Scientist: The target is a metalloregulator ArsR/SmtB family transcription factor: MSGSEGIARFSLGALLFGRMSPAGLDIPTAQADPAARSAAIEEAANIFKTLGHEGRLLILCHLAQGERSVGELEGMLDARQSAVSQQLARLRIEGLVTARRDGKTIYYSLRDPRIGELLMCYARIFGNSQDRPA

The starting minibinder is: GEEYEAERKKILRKFLRLSDRTTDAYEKYKDKPFSKEQLAEFEEQEKEWEELKELFKEYAPDMFEDALIIFKNAKKNLEELKKQAQ

Predicted starting complex, target first:
Amino acid sequence: MSGSEGIARFSLGALLFGRMSPAGLDIPTAQADPAARSAAIEEAANIFKTLGHEGRLLILCHLAQGERSVGELEGMLDARQSAVSQQLARLRIEGLVTARRDGKTIYYSLRDPRIGELLMCYARIFGNSQDRPA
Amino acid sequence: GEEYEAERKKILRKFLRLSDRTTDAYEKYKDKPFSKEQLAEFEEQEKEWEELKELFKEYAPDMFEDALIIFKNAKKNLEELKKQAQ
Repeated sequence: MSGSEGIARFSLGALLFGRMSPAGLDIPTAQADPAARSAAIEEAANIFKTLGHEGRLLILCHLAQGERSVGELEGMLDARQSAVSQQLARLRIEGLVTARRDGKTIYYSLRDPRIGELLMCYARIFGNSQDRPA
Repeated sequence: GEEYEAERKKILRKFLRLSDRTTDAYEKYKDKPFSKEQLAEFEEQEKEWEELKELFKEYAPDMFEDALIIFKNAKKNLEELKKQAQ
């Protein structure tokens, strides 16, 4: 191993095939079935793509703090109900939020525990840079 | 089972991708000129939406009410684009 180890190349491939992943990320090895590895990477990429949308991220952050109605989210996001409703429908289809009806009002909350864990992990890692009071 | 869950995931991904395609088309061509080929693409998207609606109902009925919100908006947007071509 000494000969080739003199070139320590860091790449996204090396990150994906790391010998020890951080807690909560299950990355298959380089010898894993290519189809299974591709599916796992695609699932992870879709989650980050969802979180990379400002409106959806903001909705998810509010729902991490508790159940919210569409009207509450409209106020928090300063956005029209139709735009918020479409983002919530999309988030529900992606499996990240769930809805319940109470009379005429629909309440949304986080459904996917992985999203809650990811948001909490982000806050823990970047908490000083976030400077958010309790 | 496993085959049902795989098909459900495939349908959900197709739905989200088609939603993005329709949104992209609307943002790009609303109030702008477009070709006959692009009009045919909008008509193909309408066919894809109708087909996907039935598949969604079969494989993800628990989410169909949410899907209707997106279906209705996509249909409205495609109809506006087609009306623009008249």

All structures and outcomes here are computed predictions, not experimental measurements.

The first round is M63K+I69K+I70L. The binder's loop residue Met63 rests on target Ile93; in helix 3, Ile69 touches target Gln86 and Ala89, and Ile70 touches target Ala89 and Arg90. Is predicted binding stronger or weaker?

Colleague: Neither; about equal, so the starting design remains the template, the best so far, on which each round builds. Lys63 adds hydrogen bonds to the target backbone at Arg92 and Ile93. Lys69 keeps only target Ala89, Leu70 only target Arg90, and binder Phe15 leaves target Ile93. Gains and losses may cancel.

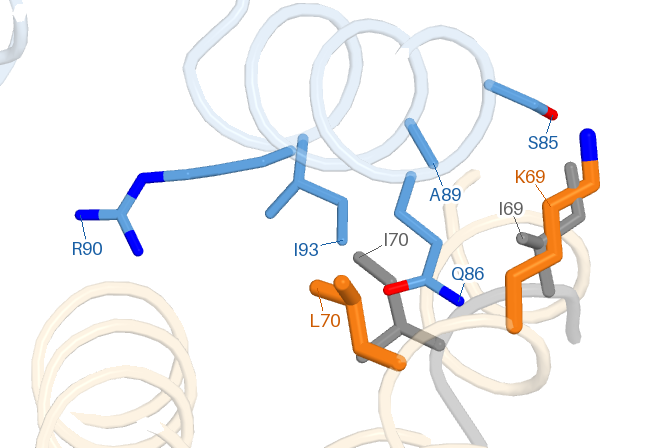
I70L and I69K near target Gln86, Ala89 and Arg90, with old side chains gray, new ones orange and target residues blue. Dashes in these pictures mark polar contacts in a single prediction; the description keeps to bonds found in a majority of the models.

Scientist: T23D changes a helix 1 threonine with no steady target contact. Should it bind worse than the template?

Colleague: No, it is predicted to bind better, and becomes the template. Asp23 has no steady partner either, so contacts don't explain the gain. Its negative charge may suit this arginine-rich target surface.

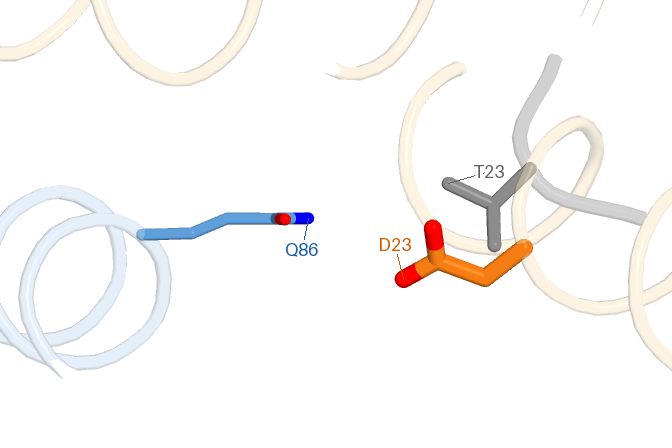
T23D beside target Gln86.

Scientist: N73S shortens a helix 3 asparagine that hydrogen-bonds to target Gln86 and packs against it. Which should bind more strongly, variant or template?

Colleague: Neither; they look equivalent in the predictions, and the template stays. Ser73 loses the packing but keeps the hydrogen bond, so a small polar group seems sufficient.

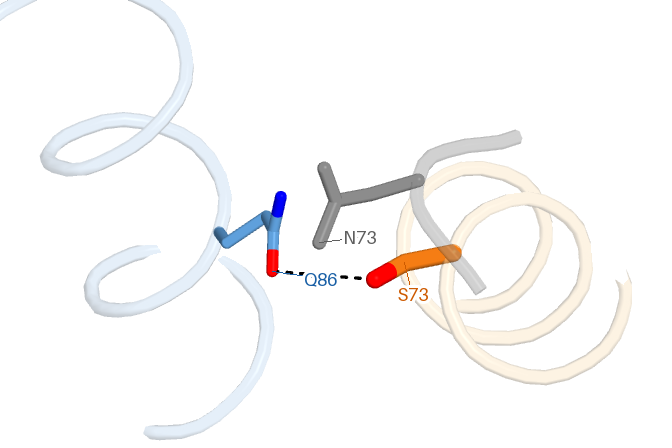
N73S beside target Gln86.

Scientist: Next is L16F+A67D+I69V. Leu16, in helix 1, lies against target Arg90, Ile93 and Glu94. In helix 3, Ala67 grazes target Ile93, and Ile69 now touches target Ser85 and Gln86. Is this bad news for binding?

Colleague: Yes, predicted binding is far worse. Phe16 loses target Ile93, Val69 hardly reaches the target, and binder Asp66 leaves target Ala89. Asp67 forms a salt bridge with target Arg92 but presses a charge against the target's hydrophobic Ile93. That could be costly, though no mutation is isolated here.

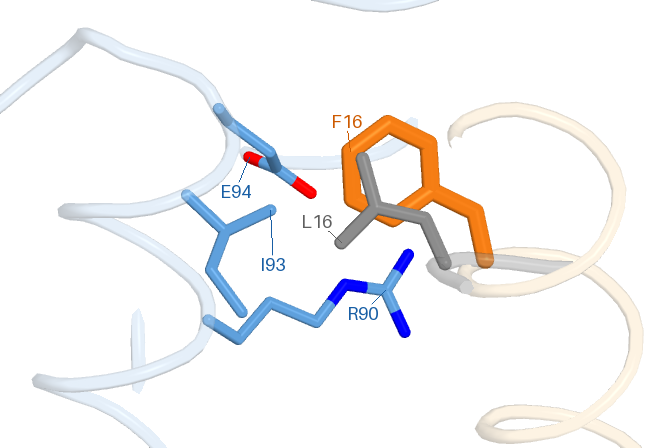
L16F with target Arg90, Ile93 and Glu94.

Scientist: R13K+D20R+D23N is all in helix 1. Arg13 forms a salt bridge with target Glu42, Asp20 pairs with target Lys49 and Arg90, and Asp23 has no steady partner. What is the expected outcome?

Colleague: Probably much diminished binding. Lys13 keeps its bridge and Asn23 remains unpaired, but Arg20 puts a positive charge near target Lys49. Repulsion replacing attraction is a plausible cause, and removing the favorable Asp23 may add to it.

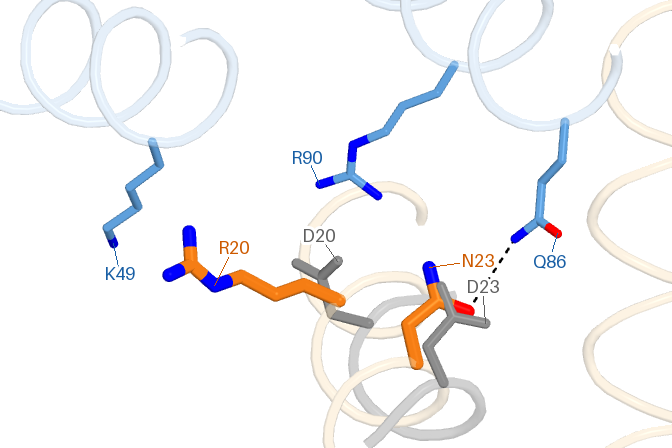
D20R and D23N with target Lys49, Gln86 and Arg90.

Scientist: In R13Y+F15L+E65D, the old Arg13 pairs with target Glu42, Phe15 in helix 1 touches target Ile93, and Glu65 in helix 3 pairs with target Arg101. Stronger or weaker?

Colleague: Predicted to be about equal, so the template stays. Tyr13 lies against target Asn46, Leu15 keeps target Ile93, and Asp65 has no lasting contact. Binder Leu16 and Phe56 also leave target Ile93. Both salt bridges vanish, suggesting neither is essential.

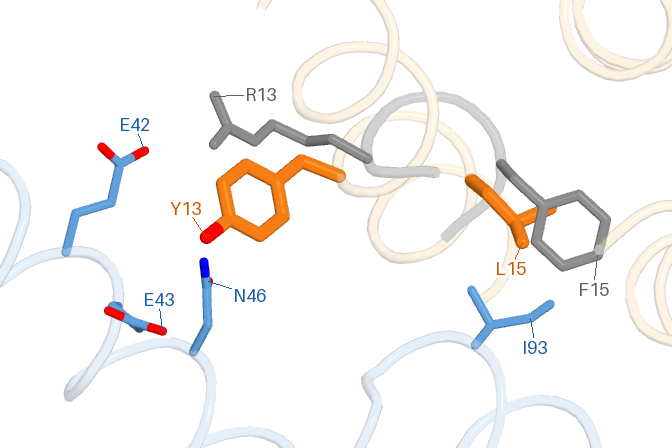
R13Y and F15L with target Glu42, Asn46 and Ile93.

Scientist: E54P+K76E changes Glu54 in helix 2 and Lys76 in helix 3, neither in steady contact with the target. Should it bind worse?

Colleague: No, the prediction is about the same, and neither mutation is kept. The new residues also make no steady contact. Proline usually strains a helix, but no net cost shows here.

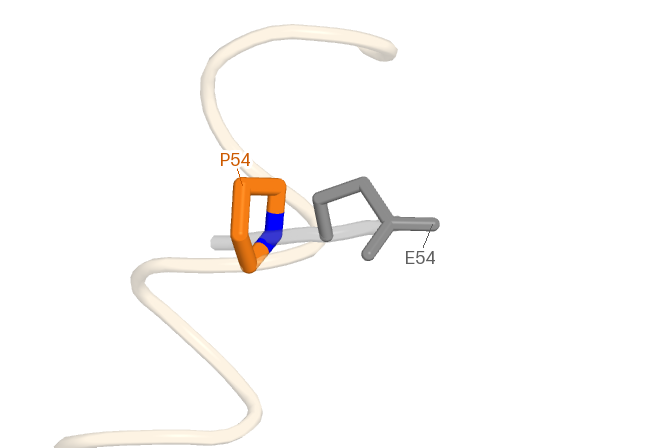
E54P, with no target residue close enough to draw.

Scientist: Now D20A+D66S. Asp20 bridges to target Lys49 and Arg90. Asp66, in helix 3, touches target Ala89 and Arg92, forms a salt bridge with the latter and hydrogen-bonds to target Tyr108. How does it rank against the template?

Colleague: They look equivalent in predicted binding, so the template stays. Ala20 loses its contacts and binder Leu16 leaves target Arg90, while Ser66 keeps target Ala89 and hydrogen-bonds to target Arg92. Losing the charge at position 20 seems easier to tolerate than reversing it.

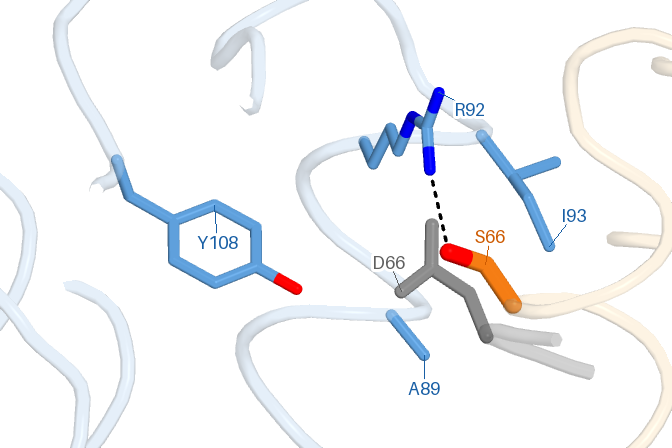
D66S with target Ala89, Arg92 and Tyr108.

Scientist: D66E+I69V+I70Y changes that same Asp66, along with Ile69, against target Ser85 and Gln86, and Ile70, against target Ala89 and Arg90. Is it bad news?

Colleague: Yes, computed binding is far weaker. Glu66 preserves the aspartate's contacts, but Val69 keeps only target Gln86. Tyr70 abandons its old partners to lie against that glutamine and hydrogen-bond to its backbone, while binder Asn73 loses its packing there. The ring may be too large for isoleucine's place, though the other mutations could contribute.

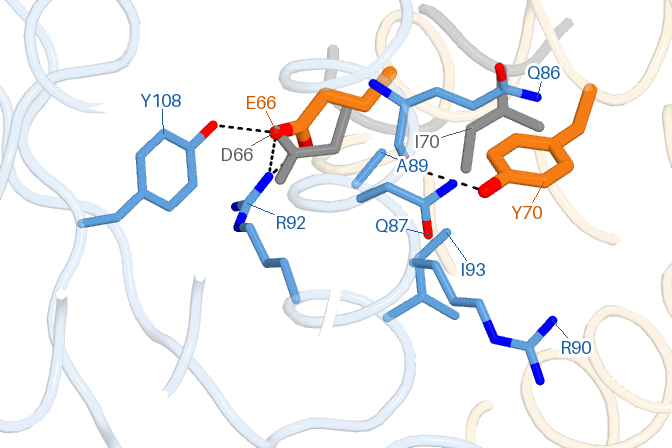
D66E and I70Y with target Gln86, Ala89, Arg90, Arg92 and Tyr108.

Scientist: For L16F+S19E+N73S, Leu16 sits against target Arg90, Ile93 and Glu94, Ser19 in helix 1 just brushes target Arg90, and Asn73 packs and hydrogen-bonds with target Gln86. What is expected?

Colleague: Probably improved binding, and this becomes the template. Phe16 keeps all three partners, Ser73 keeps the hydrogen bond, and Glu19 adds a salt bridge to target Arg90 and a hydrogen bond to target Gln86. Glutamate's reach and charge plausibly help. N73S alone changes little, but the effects of Glu19 and Phe16 can't be separated.

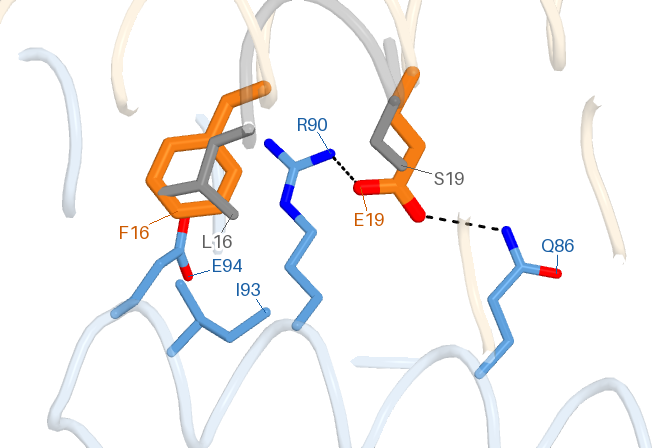
L16F and S19E with target Gln86, Arg90, Ile93 and Glu94.

Scientist: Take R17E+A67H+I70Y. Arg17, in helix 1, has no steady partner in this template, Ala67 grazes target Ile93, and Ile70 rests on target Ala89 and Arg90. Stronger or weaker?

Colleague: Far weaker, by prediction. The binder has no reliable placement, so new contacts can't be read. Two larger rings on helix 3 may crowd the target. Tyr70 again appears in a poor variant, though again with other mutations.

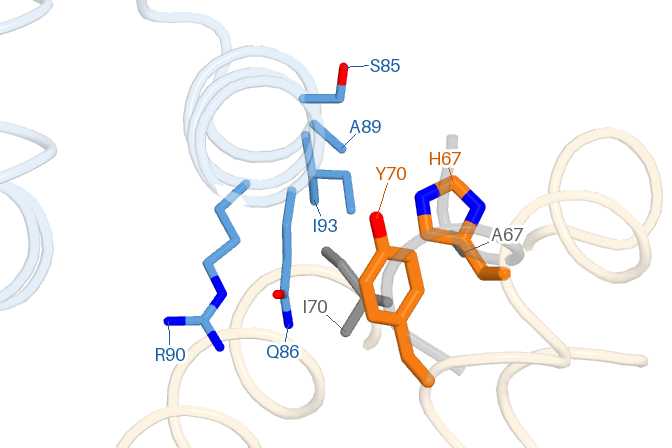
I70Y and A67H with target Gln86, Ala89, Arg90 and Ile93.

Scientist: In L12S+F16K+S73T, Leu12 of helix 1 lightly touches target Ile93, Phe16 covers target Arg90, Ile93 and Glu94, and Ser73 hydrogen-bonds to target Gln86. Should this bind worse?

Colleague: Yes, it is predicted to be far worse, with no trustworthy bound structure. A possible reason is that Ser12 and Lys16 strip hydrophobic cover from target Ile93 while bringing positive charge toward target Arg90.

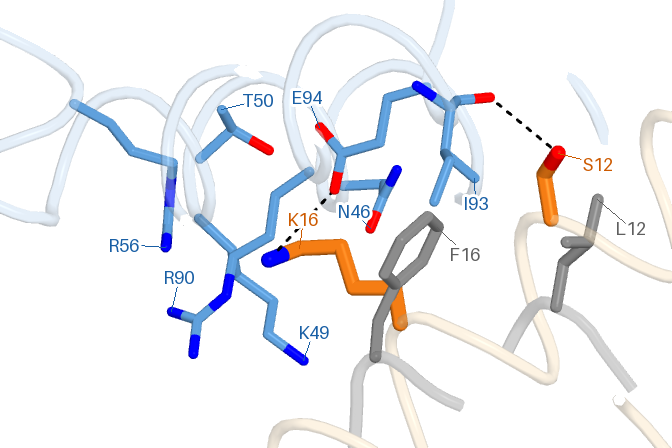
F16K and L12S with target Lys49, Arg90, Ile93 and Glu94.

Scientist: M63Q+A74L changes the loop's Met63, which rests on target Ile93, and Ala74 in helix 3, which has no steady contact. Which ranks higher, variant or template?

Colleague: The variant is predicted to bind more strongly and becomes the template. Gln63 keeps the packing and hydrogen-bonds to the backbone of target Ile93, although binder Phe15 loses that residue. Leu74 only grazes target Gln86, but that glutamine gains a hydrogen bond from binder Asp23 and packing from binder Ile70 and Ser73. Either region could supply the benefit.

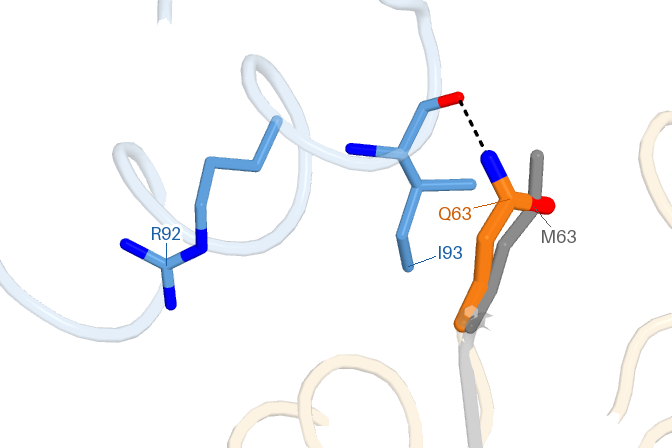
M63Q with target Arg92 and Ile93.

Scientist: Next is F16I+D66L+L74Q. Phe16 covers target Arg90, Ile93 and Glu94; Asp66 touches target Ala89, Arg92 and Ile93, pairing with the arginine; Leu74 grazes target Gln86. Bad news for binding?

Colleague: Yes, modelled binding is much weaker. Ile16 loses target Ile93, and Leu66 packs as before but cannot form the salt bridge. Gln74 still grazes target Gln86, which loses binder Asp23 and Ile70. Any of these losses might contribute.

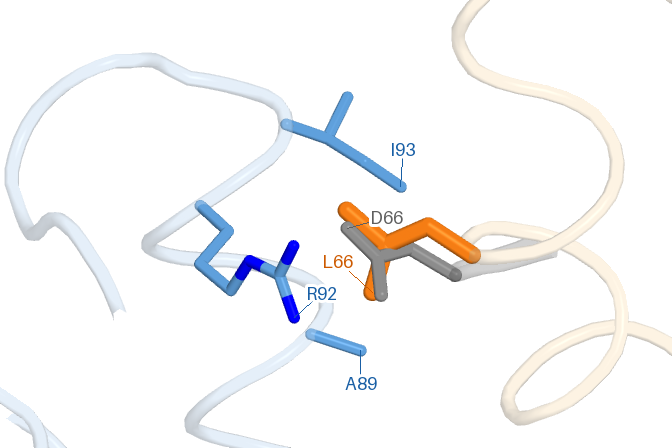
D66L with target Ala89, Arg92 and Ile93.

Scientist: I69T replaces the helix 3 isoleucine now lying against target Ser85 and Ala89. What is the expected outcome?

Colleague: Probably unchanged binding, and the template stays. Thr69 keeps both contacts, suggesting that a smaller, more polar branched side chain serves as well.

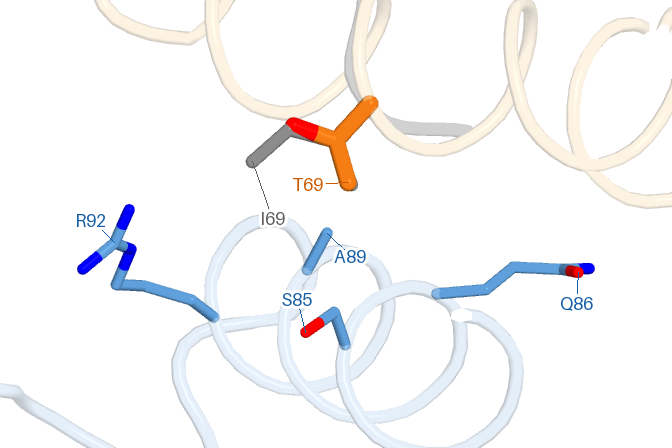
I69T with target Ser85, Gln86, Ala89 and Arg92.

Scientist: Y4F removes the hydroxyl from a helix 1 tyrosine with no lasting target contact. Stronger or weaker?

Colleague: Neither; predicted binding is about equal, and the mutation isn't kept. Phe4 also stays off the target, which probably explains it.

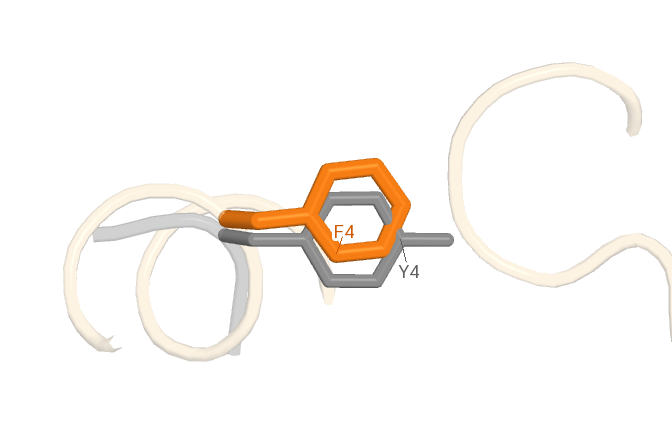
Y4F, with no target residue near enough to show.

Scientist: Y4F+E5L adds a change at neighboring Glu5, also without a steady target partner. Should the pair bind worse?

Colleague: No, it is expected to match the template, which stays. Neither new residue engages the target. Binder Lys76 is no longer near the like-charged target Arg80, without evident benefit.

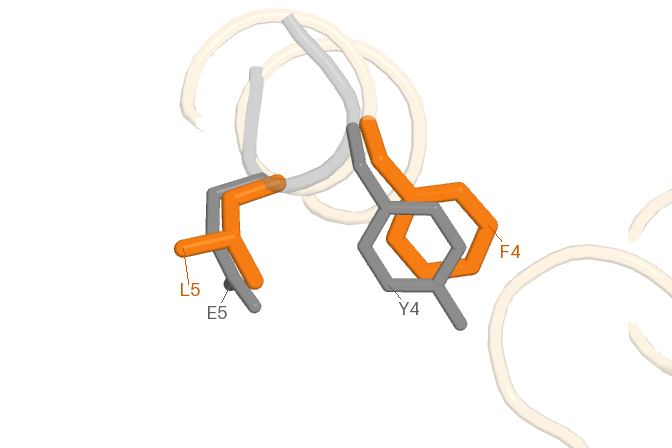
Y4F and E5L, with no target residue within drawing range.

Scientist: A6R replaces a helix 1 alanine that makes no steady contact. How does it rank?

Colleague: Level with the template in predicted binding, so it isn't carried forward. Arg6 finds no partner. Binder Leu74 settles against target Gln86, apparently to little effect.

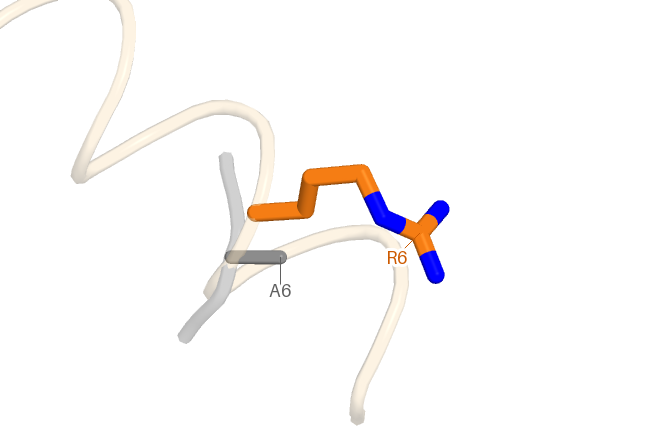
A6R, with no target residue close enough to appear.

Scientist: E19Y+D23L+S73L changes Glu19 and Asp23 in helix 1 and Ser73 in helix 3. All hydrogen-bond to target Gln86, and Glu19 also pairs with target Arg90. Is it bad news?

Colleague: Yes, predicted binding is far worse, and no dependable bound arrangement emerges. Leucine side chains cannot hydrogen-bond and tyrosine lacks glutamate's charge, so the likely cause is the collective loss of the polar network around target Gln86.

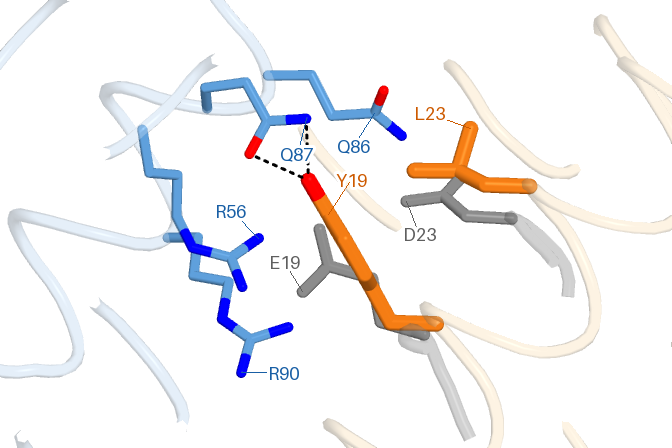
E19Y and D23L with target Arg56, Gln86, Gln87 and Arg90.

Scientist: Which design is best overall?

Colleague: The one carrying L16F+S19E+T23D+M63Q+N73S+A74L. It is predicted to bind far better than the start, with a confidently modelled interface: GEEYEAERKKILRKFFRLEDRTDDAYEKYKDKPFSKEQLAEFEEQEKEWEELKELFKEYAPDQFEDALIIFKSLKKNLEELKKQAQ

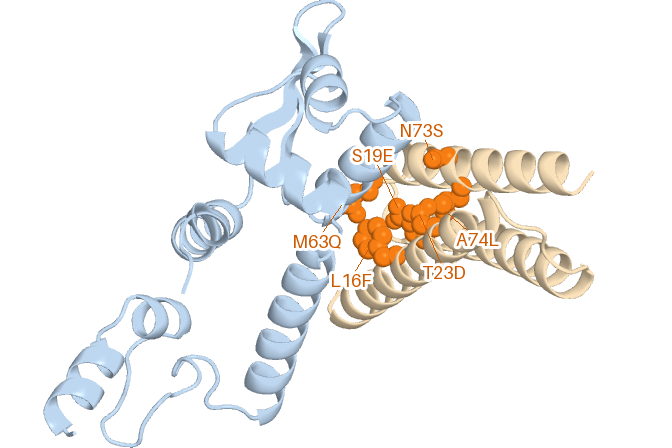
The final complex, with the target pale blue, the binder pale orange and side chains that differ from the start as orange spheres.

Scientist: What does this target want from a binder?

Colleague: The predictions favor hydrophobic packing on the target helix bearing Ala89, Arg90 and Ile93, supplied by phenylalanine or leucine at binder position 16 and an aliphatic residue such as isoleucine at 70. Beside that, they favor acidic Glu19 and Asp23 and a small polar residue at 73, all hydrogen-bonding to target Gln86, with binder Glu19 and Asp20 pairing with target Arg90.

Binder Gln63 suits the target backbone at Ile93, and position 66 appears to want a short acidic or polar partner for target Arg92. Binder Arg13 and Glu80 add salt bridges to target Glu42 and Arg80, respectively, though the first seems dispensable. Position 69 accepts threonine, and the mutations at 4 to 6 make little difference.

The predictions disfavor variants with positive charge at binder positions 16 or 20, tyrosine at 70, aspartate or histidine at 67, or hydrophobic replacements for the polar partners of target Gln86 and Arg92. Those warnings all come from combined mutations, so each position's share remains an inference.